A binder at this site faced a mixed chemical problem: it had to cover exposed hydrocarbon on the target's helices while accommodating the long, positively charged side chains beside it. The target was an MPN domain-containing protein from Mycoplasmatota, possibly a single domain of it, and the binder was a 67-residue helical minibinder. All structures and binding effects described here were computed, not measured.

Target sequence: MGCVLWLIEMIKTSNKNTYNLVEVRLTRKKRLFPFDIPILTPGAAGKFFQTMISHKDREVLCAIGMDMKGYITYYEVIHIGTLSQSIIHPREVFKASILSNSNAIIIAHNHPSGDVSPSNNDRHATKRIMEAGELIGIDLIDHLIIAEDRYYSIKENKTYYNERKENE

Starting binder: SVEEKIRELEVQIKALIIQILEVIDEMEEAGEKDEELEKELEDLRERLKKARKELQEAEEKAARESQ

Modelled complex:
Amino acid sequence: MGCVLWLIEMIKTSNKNTYNLVEVRLTRKKRLFPFDIPILTPGAAGKFFQTMISHKDREVLCAIGMDMKGYITYYEVIHIGTLSQSIIHPREVFKASILSNSNAIIIAHNHPSGDVSPSNNDRHATKRIMEAGELIGIDLIDHLIIAEDRYYSIKENKTYYNERKENE
Amino acid sequence: SVEEKIRELEVQIKALIIQILEVIDEMEEAGEKDEELEKELEDLRERLKKARKELQEAEEKAARESQ
């Protein structure tokens, strides 16, 4: 069984400080890759993101949404390139989670160098996104920094190392 | 019908969340305290709380009617 990922387009409304009610449609795409377990542990999240972005030669910021049972509701690449606080807007981070009715999100980005230590910018962005999530009721579970053989959990302030290849 | 009410509330909730995120971005772009934006944020949050309570009540009613 695989996960169905949805691409959702948001409609921005006028500057009159009012929003029109619009019809929101979810368009199911074909399965992009199998997800054989729900994301119930940090290790499951780390493995998923390592599969998606650990090999990239540029910084890639991505997110997954999850339902109440931990199943992935969407995967999205939010940004490609060097991250900064001014590029990571909460509305861009939460956009797909709102449209997919996700309960929570996890975000991740890679460091092509292999050094998973968070920068001050990574920590500030995480705090801003977490605070916005609290205001809208969609929790940011964690922000992971991904490399090929390890990942860092900002929530747990800890580095995790992969099993060796023979355990794959 | 209760199903139509649920759909309307779900749309309303999504619109409110989008508006809240827009206000958050505007407050960050301002770089300083803006009393009008803070009032707008609090109004939107109160409206979101109310809409979510109404949705929960509608969903509970729908569940009872489906028994």

The binder's first helix laid I17, I20, L21 and I24 against a nonpolar surface formed by target P90, F94, I98, A132, L135 and I136. Around it, binder K14 hydrogen-bonded to target N101, while binder D25 and E28 formed salt bridges with target R91 and R128, respectively. The second helix contributed R45 and R52. Each mutant was compared with the reference, the best design so far, and every mutation below was in the binder.

The first mutant, R52->V, replaced an arginine that hydrogen-bonded to the backbone of target I136. Under this mutation, predicted affinity moved downward. The mutant could not be placed on the target with confidence, so its contacts were uncertain. Valine has neither arginine's reach nor a side-chain donor, which may explain the loss.

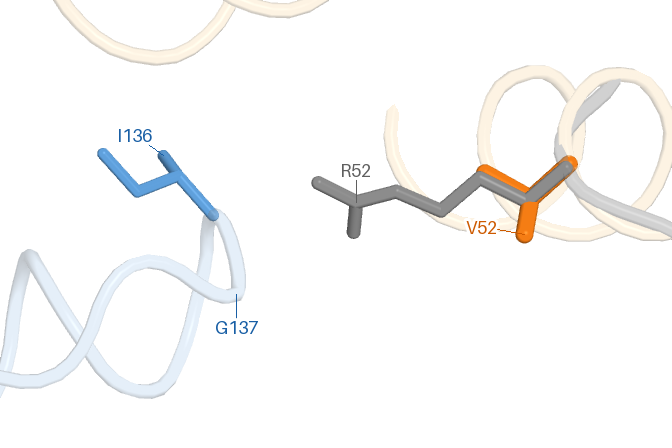
R52->V near target I136 and G137, with the mutant laid onto the earlier pose, the old side chain gray, the new one orange and target residues blue. Each close-up shows one of several predicted models, with close polar atoms joined by dashes; the text goes by what most predictions agree on, which may be fewer bonds.

R45->Y changed the second-helix arginine that rested against target L135. The computed call was that binding went down. Again no reliable binding arrangement emerged. A rigid ring may have fitted poorly where a flexible chain had lain, though no contacts were available to confirm this.

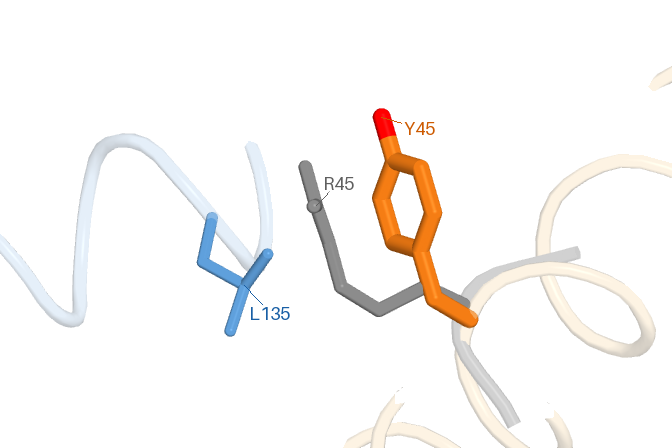
R45->Y beside target L135.

E28->W exchanged the glutamate paired with target R128 for a large aromatic residue. As a result, a great deal of predicted affinity was gained. The tryptophan lay against target P90, R128 and A132, and binder D25 picked up contact with P90 and a hydrogen bond to target H89. An exposed salt bridge often earns little because water competes for both charges, so burying nonpolar surface was probably the better bargain. This mutant became the reference.

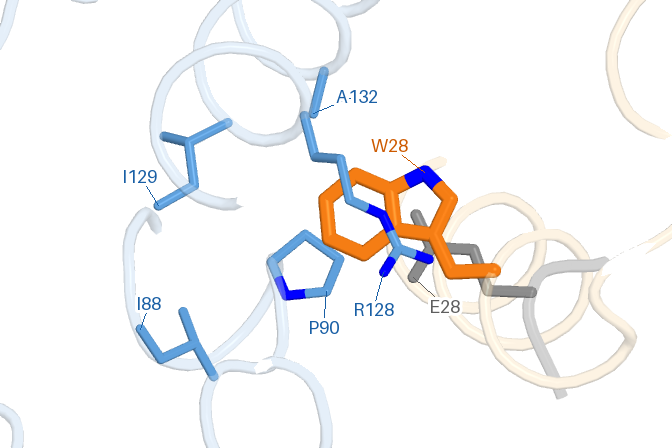
E28->W among target I88, P90, R128, I129 and A132.

I24->L moved the branch point of a side chain touching target A132 and L135. Modelled affinity afterward was reduced. Leucine kept both partners, but binder W28 lost contact with A132, and binder D25 with target P90. The altered shape may have unsettled its neighbors in this reference.

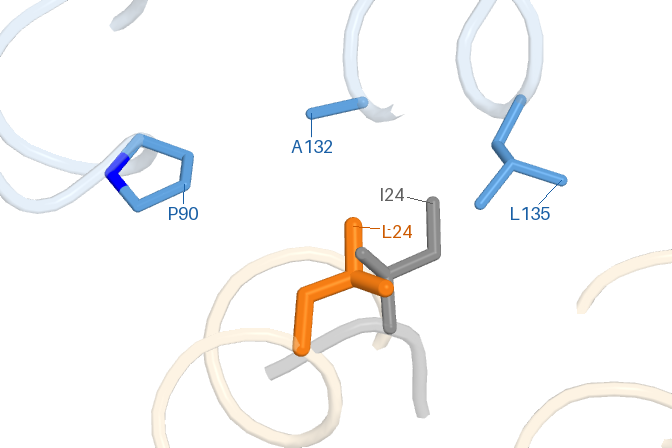
I24->L with target P90, A132 and L135.

I18->F enlarged a residue that only grazed target I98. What it produced was tighter predicted binding. The ring reached target R91, K95, I98 and L99, although binder D25 gave up its salt bridge to R91. Arginine and lysine have hydrocarbon stems beneath their charges, and these probably joined the isoleucine and leucine in cradling the ring. The reference now carried I18->F/E28->W.

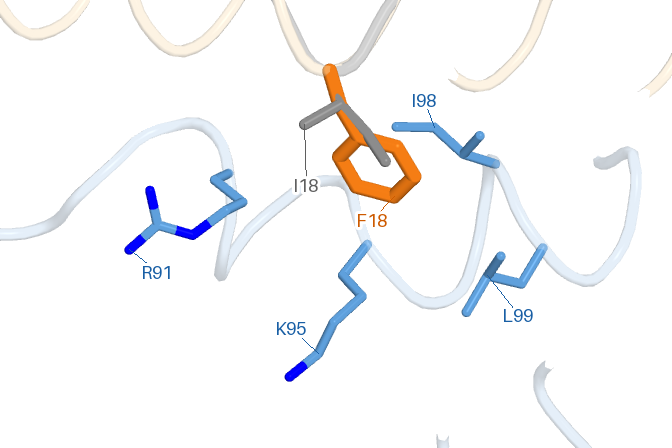
I18->F against target R91, K95, I98 and L99, with the old binder laid onto the new pose.

R45->Q shortened an arginine that, in this reference, both touched target L135 and hydrogen-bonded to its backbone. The mutation had an essentially neutral influence on predicted binding. Glutamine made only glancing contact with L135, suggesting that the arginine's interactions had been worth little.

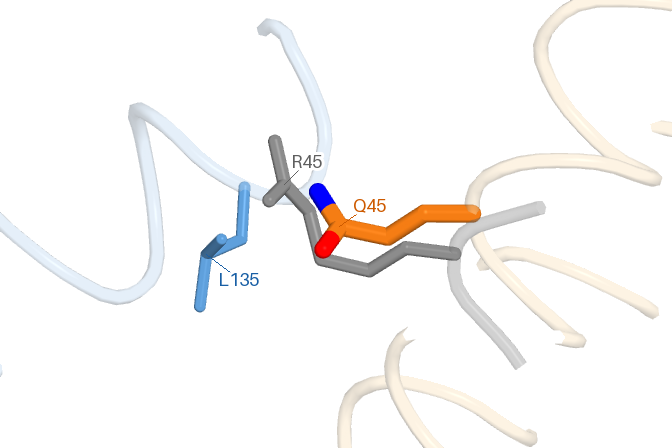
R45->Q next to target L135.

V11->L lengthened a residue that touched L21 of the target, away from the main patch. Under this change, computed affinity hardly moved. Leucine extended the contact to target V22 and E23, but this peripheral surface apparently offered little reward, and the reference stayed as it was.

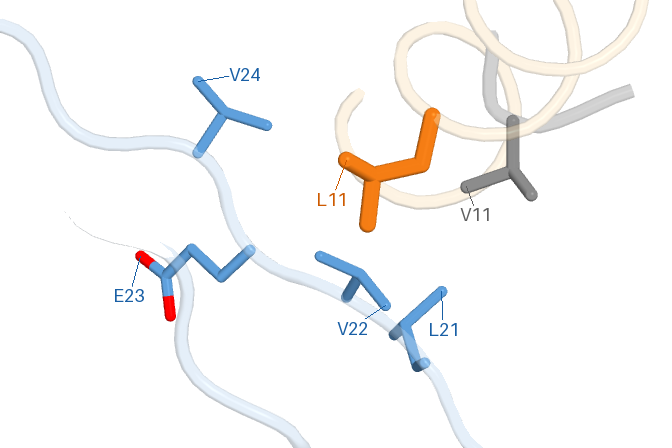
V11->L near target L21, V22, E23 and V24.

R52->M put a long, uncharged chain in place of the arginine bonded to the backbone of target I136. The prediction here was that binding went down. Methionine held no consistent contact with the target. Taken with the valine mutant, this suggested that length alone was insufficient and that the hydrogen-bonding tip mattered.

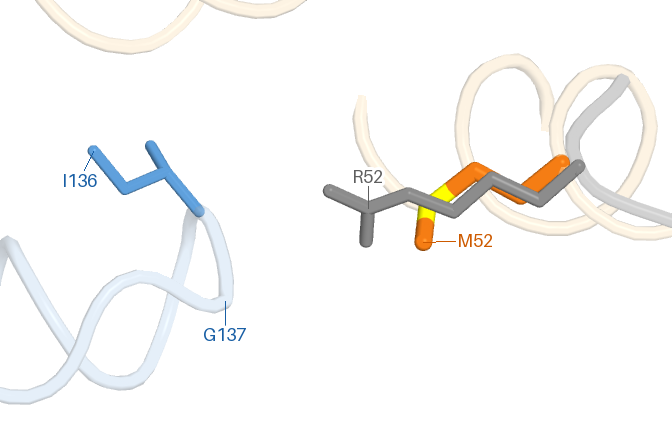
R52->M near target I136 and G137.

I24->F introduced a ring where isoleucine met target A132 and L135. Predicted affinity was, on balance, neither gained nor lost. Phenylalanine added target P90, R128 and E131 to those partners. Elsewhere, binder K14 reached target L99, D25 formed a salt bridge with target R128, and W28 hydrogen-bonded to target H124. However, binder F18 lost target L99, and binder L21 lost target R91 and F94. The bulkier residue seemed to redistribute the fit without improving it.

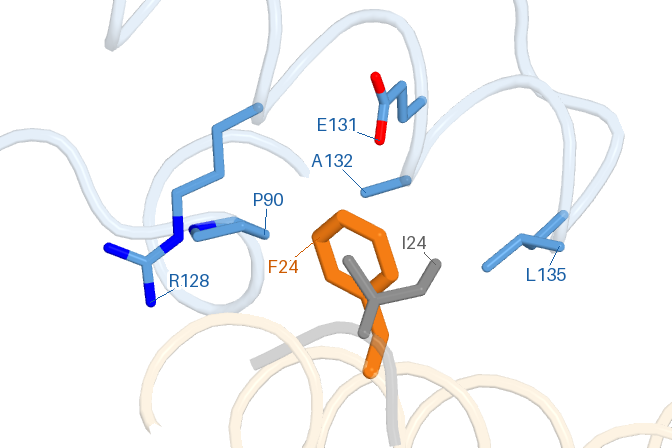
I24->F among target P90, R128, E131, A132 and L135.

R45->V removed most of the side chain that lay against target L135 and bonded to its backbone. Computed affinity was about unchanged. Valine only brushed L135. Binder K14 gained a hydrogen bond to target N101, while binder I24 lost target L135 and W28 lost target A132. Since glutamine was also tolerated, the earlier tyrosine result more likely reflected an awkward ring than a need for arginine.

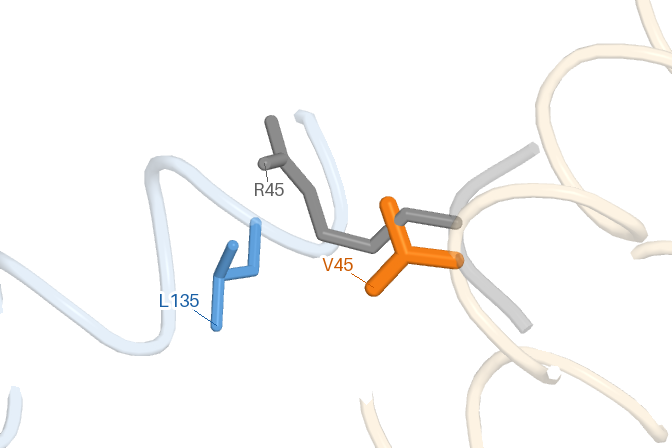
R45->V beside target L135.

I17->M unbranched a residue seated against target I98 and I136. The mutation produced tighter binding in the model. Methionine kept both contacts and reached target I138, while binder E22 came against target R91. A longer, flexible nonpolar chain probably filled the space among these isoleucines more completely. The reference became I17->M/I18->F/E28->W.

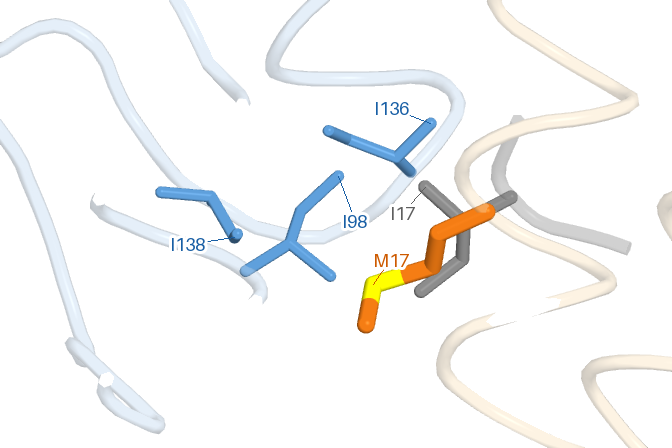
I17->M with target I98, I136 and I138.

A30->I enlarged an alanine that had no persistent contact with the target. Its influence on predicted binding was close to neutral. Isoleucine made no lasting contact either, so the added hydrocarbon presumably had nothing on the target to cover.

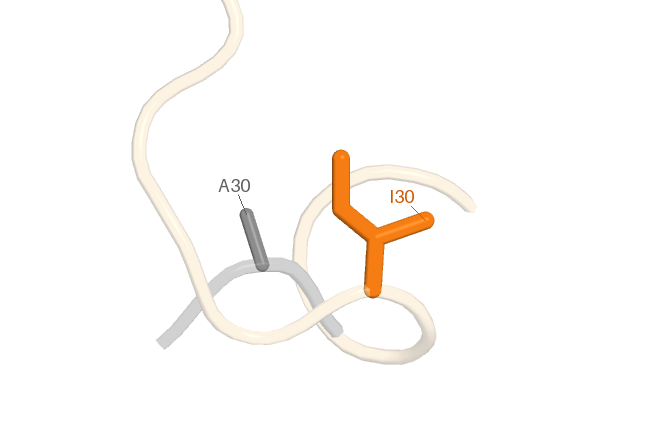
A30->I, with no target residue close enough to be drawn.

I24->L was then tried in the current reference, where isoleucine still touched target A132 and L135. This time predicted affinity stayed roughly where it was. Leucine kept both partners, and binder W28 again lost A132, but binder D25 was not reported to lose target P90. The cost of this mutation may therefore have depended on its surroundings, and in neither setting did it improve on isoleucine.

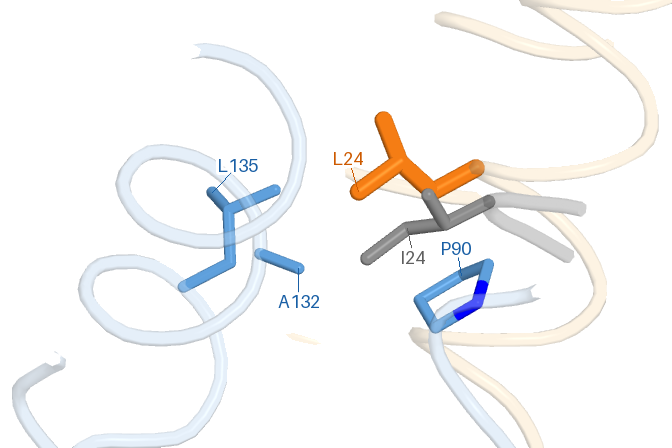
I24->L in the current reference, with target P90, A132 and L135.

W28->Q replaced the ring covering target P90, R128 and A132 with a polar amide. The modelled call was that binding went down. Glutamine offered only a hydrogen bond to R128, while binder E22 lost its close contact with target R91, as did binder D25 with P90. Both polar residues tried here thus trailed tryptophan, supporting the inference that broad coverage counted for more than a polar link.

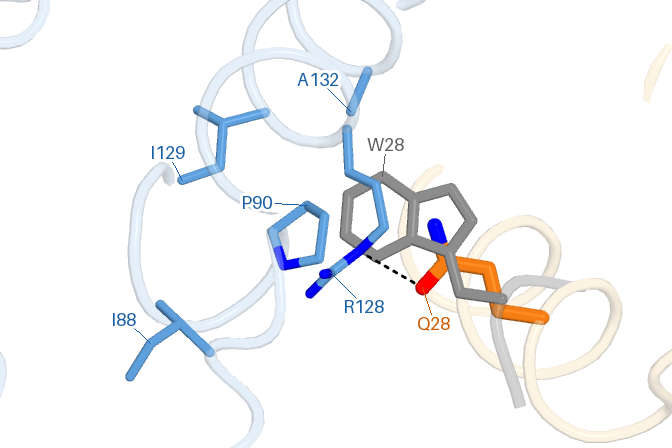
W28->Q among target I88, P90, R128, I129 and A132.

L48->Y altered a second-helix leucine resting on target I136. Overall, predicted affinity was neither gained nor lost. Tyrosine kept that contact and hydrogen-bonded to the I136 backbone, but binder R52 lost its own bond there, and binder E22 slipped away from target R91. One donor appeared simply to have replaced another.

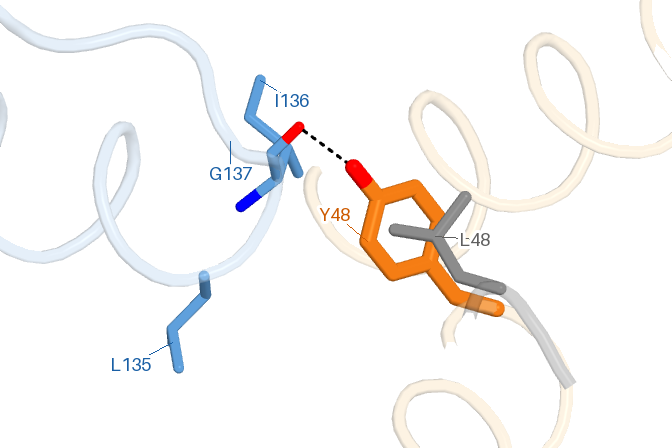
L48->Y near target L135, I136 and G137.

F18->Q substituted an amide for the ring nestled against target R91, K95, I98 and L99. Predicted affinity was sharply reduced. Glutamine retained only I98. Binder D25 recovered its salt bridge with R91, while binder E22 lost both its salt bridge and its close contact with that arginine. As with the original isoleucine, the side chain left most of this patch uncovered, and its polarity probably added to the cost.

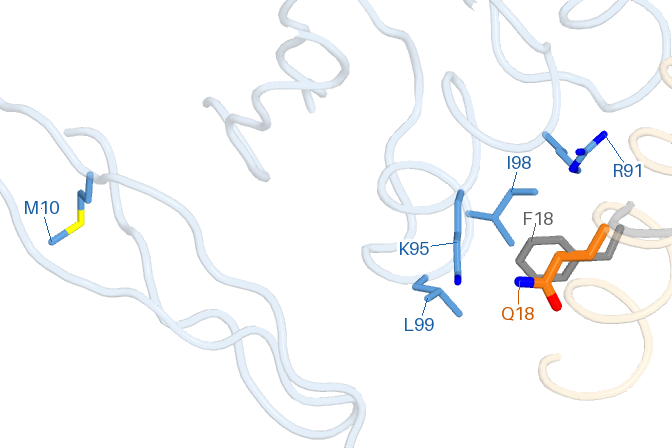
F18->Q with target M10, R91, K95, I98 and L99.

The best design overall was I17->M/I18->F/E28->W. It was predicted to bind far better than the starting binder, with a confidently modelled interface.

Final binder: SVEEKIRELEVQIKALMFQILEVIDEMWEAGEKDEELEKELEDLRERLKKARKELQEAEEKAARESQ

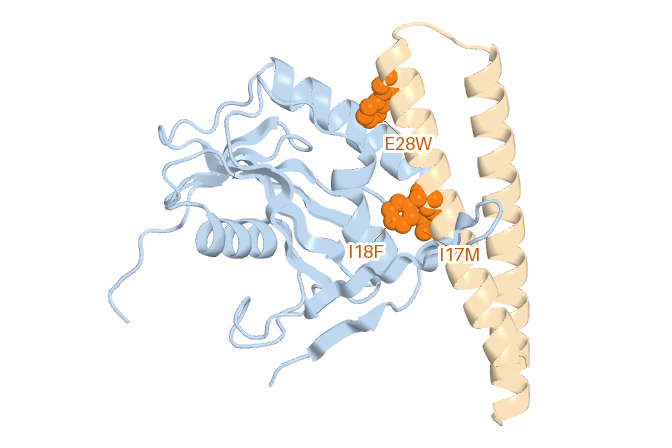
The final complex, with the target pale blue, the binder pale orange and the side chains that differ from the start shown as orange spheres.

The predictions favored a binder whose first helix covered the target's nonpolar surface broadly. They called for tryptophan at binder position 28 against target P90, R128 and A132, phenylalanine at 18 against target R91, K95, I98 and L99, and flexible methionine at 17 reaching target I138. Binder I20, L21, I24 and L48 completed the nonpolar core, and neither leucine nor phenylalanine bettered isoleucine at 24. Among the polar contacts, the predictions favored keeping binder R52 as a donor to the target I136 backbone. Binder K14, E22 and D25 also met target N101, R91 and H89, respectively, but were never tested by mutation.

The changes to avoid, on these predictions, were polar residues at binder positions 18 and 28, nonpolar replacements at 52, and tyrosine at the otherwise tolerant position 45. Extra hydrocarbon at 11 or 30 brought no predicted benefit. It paid where it extended the main patch, including over the stems of the target's charged side chains, without crowding out neighboring contacts.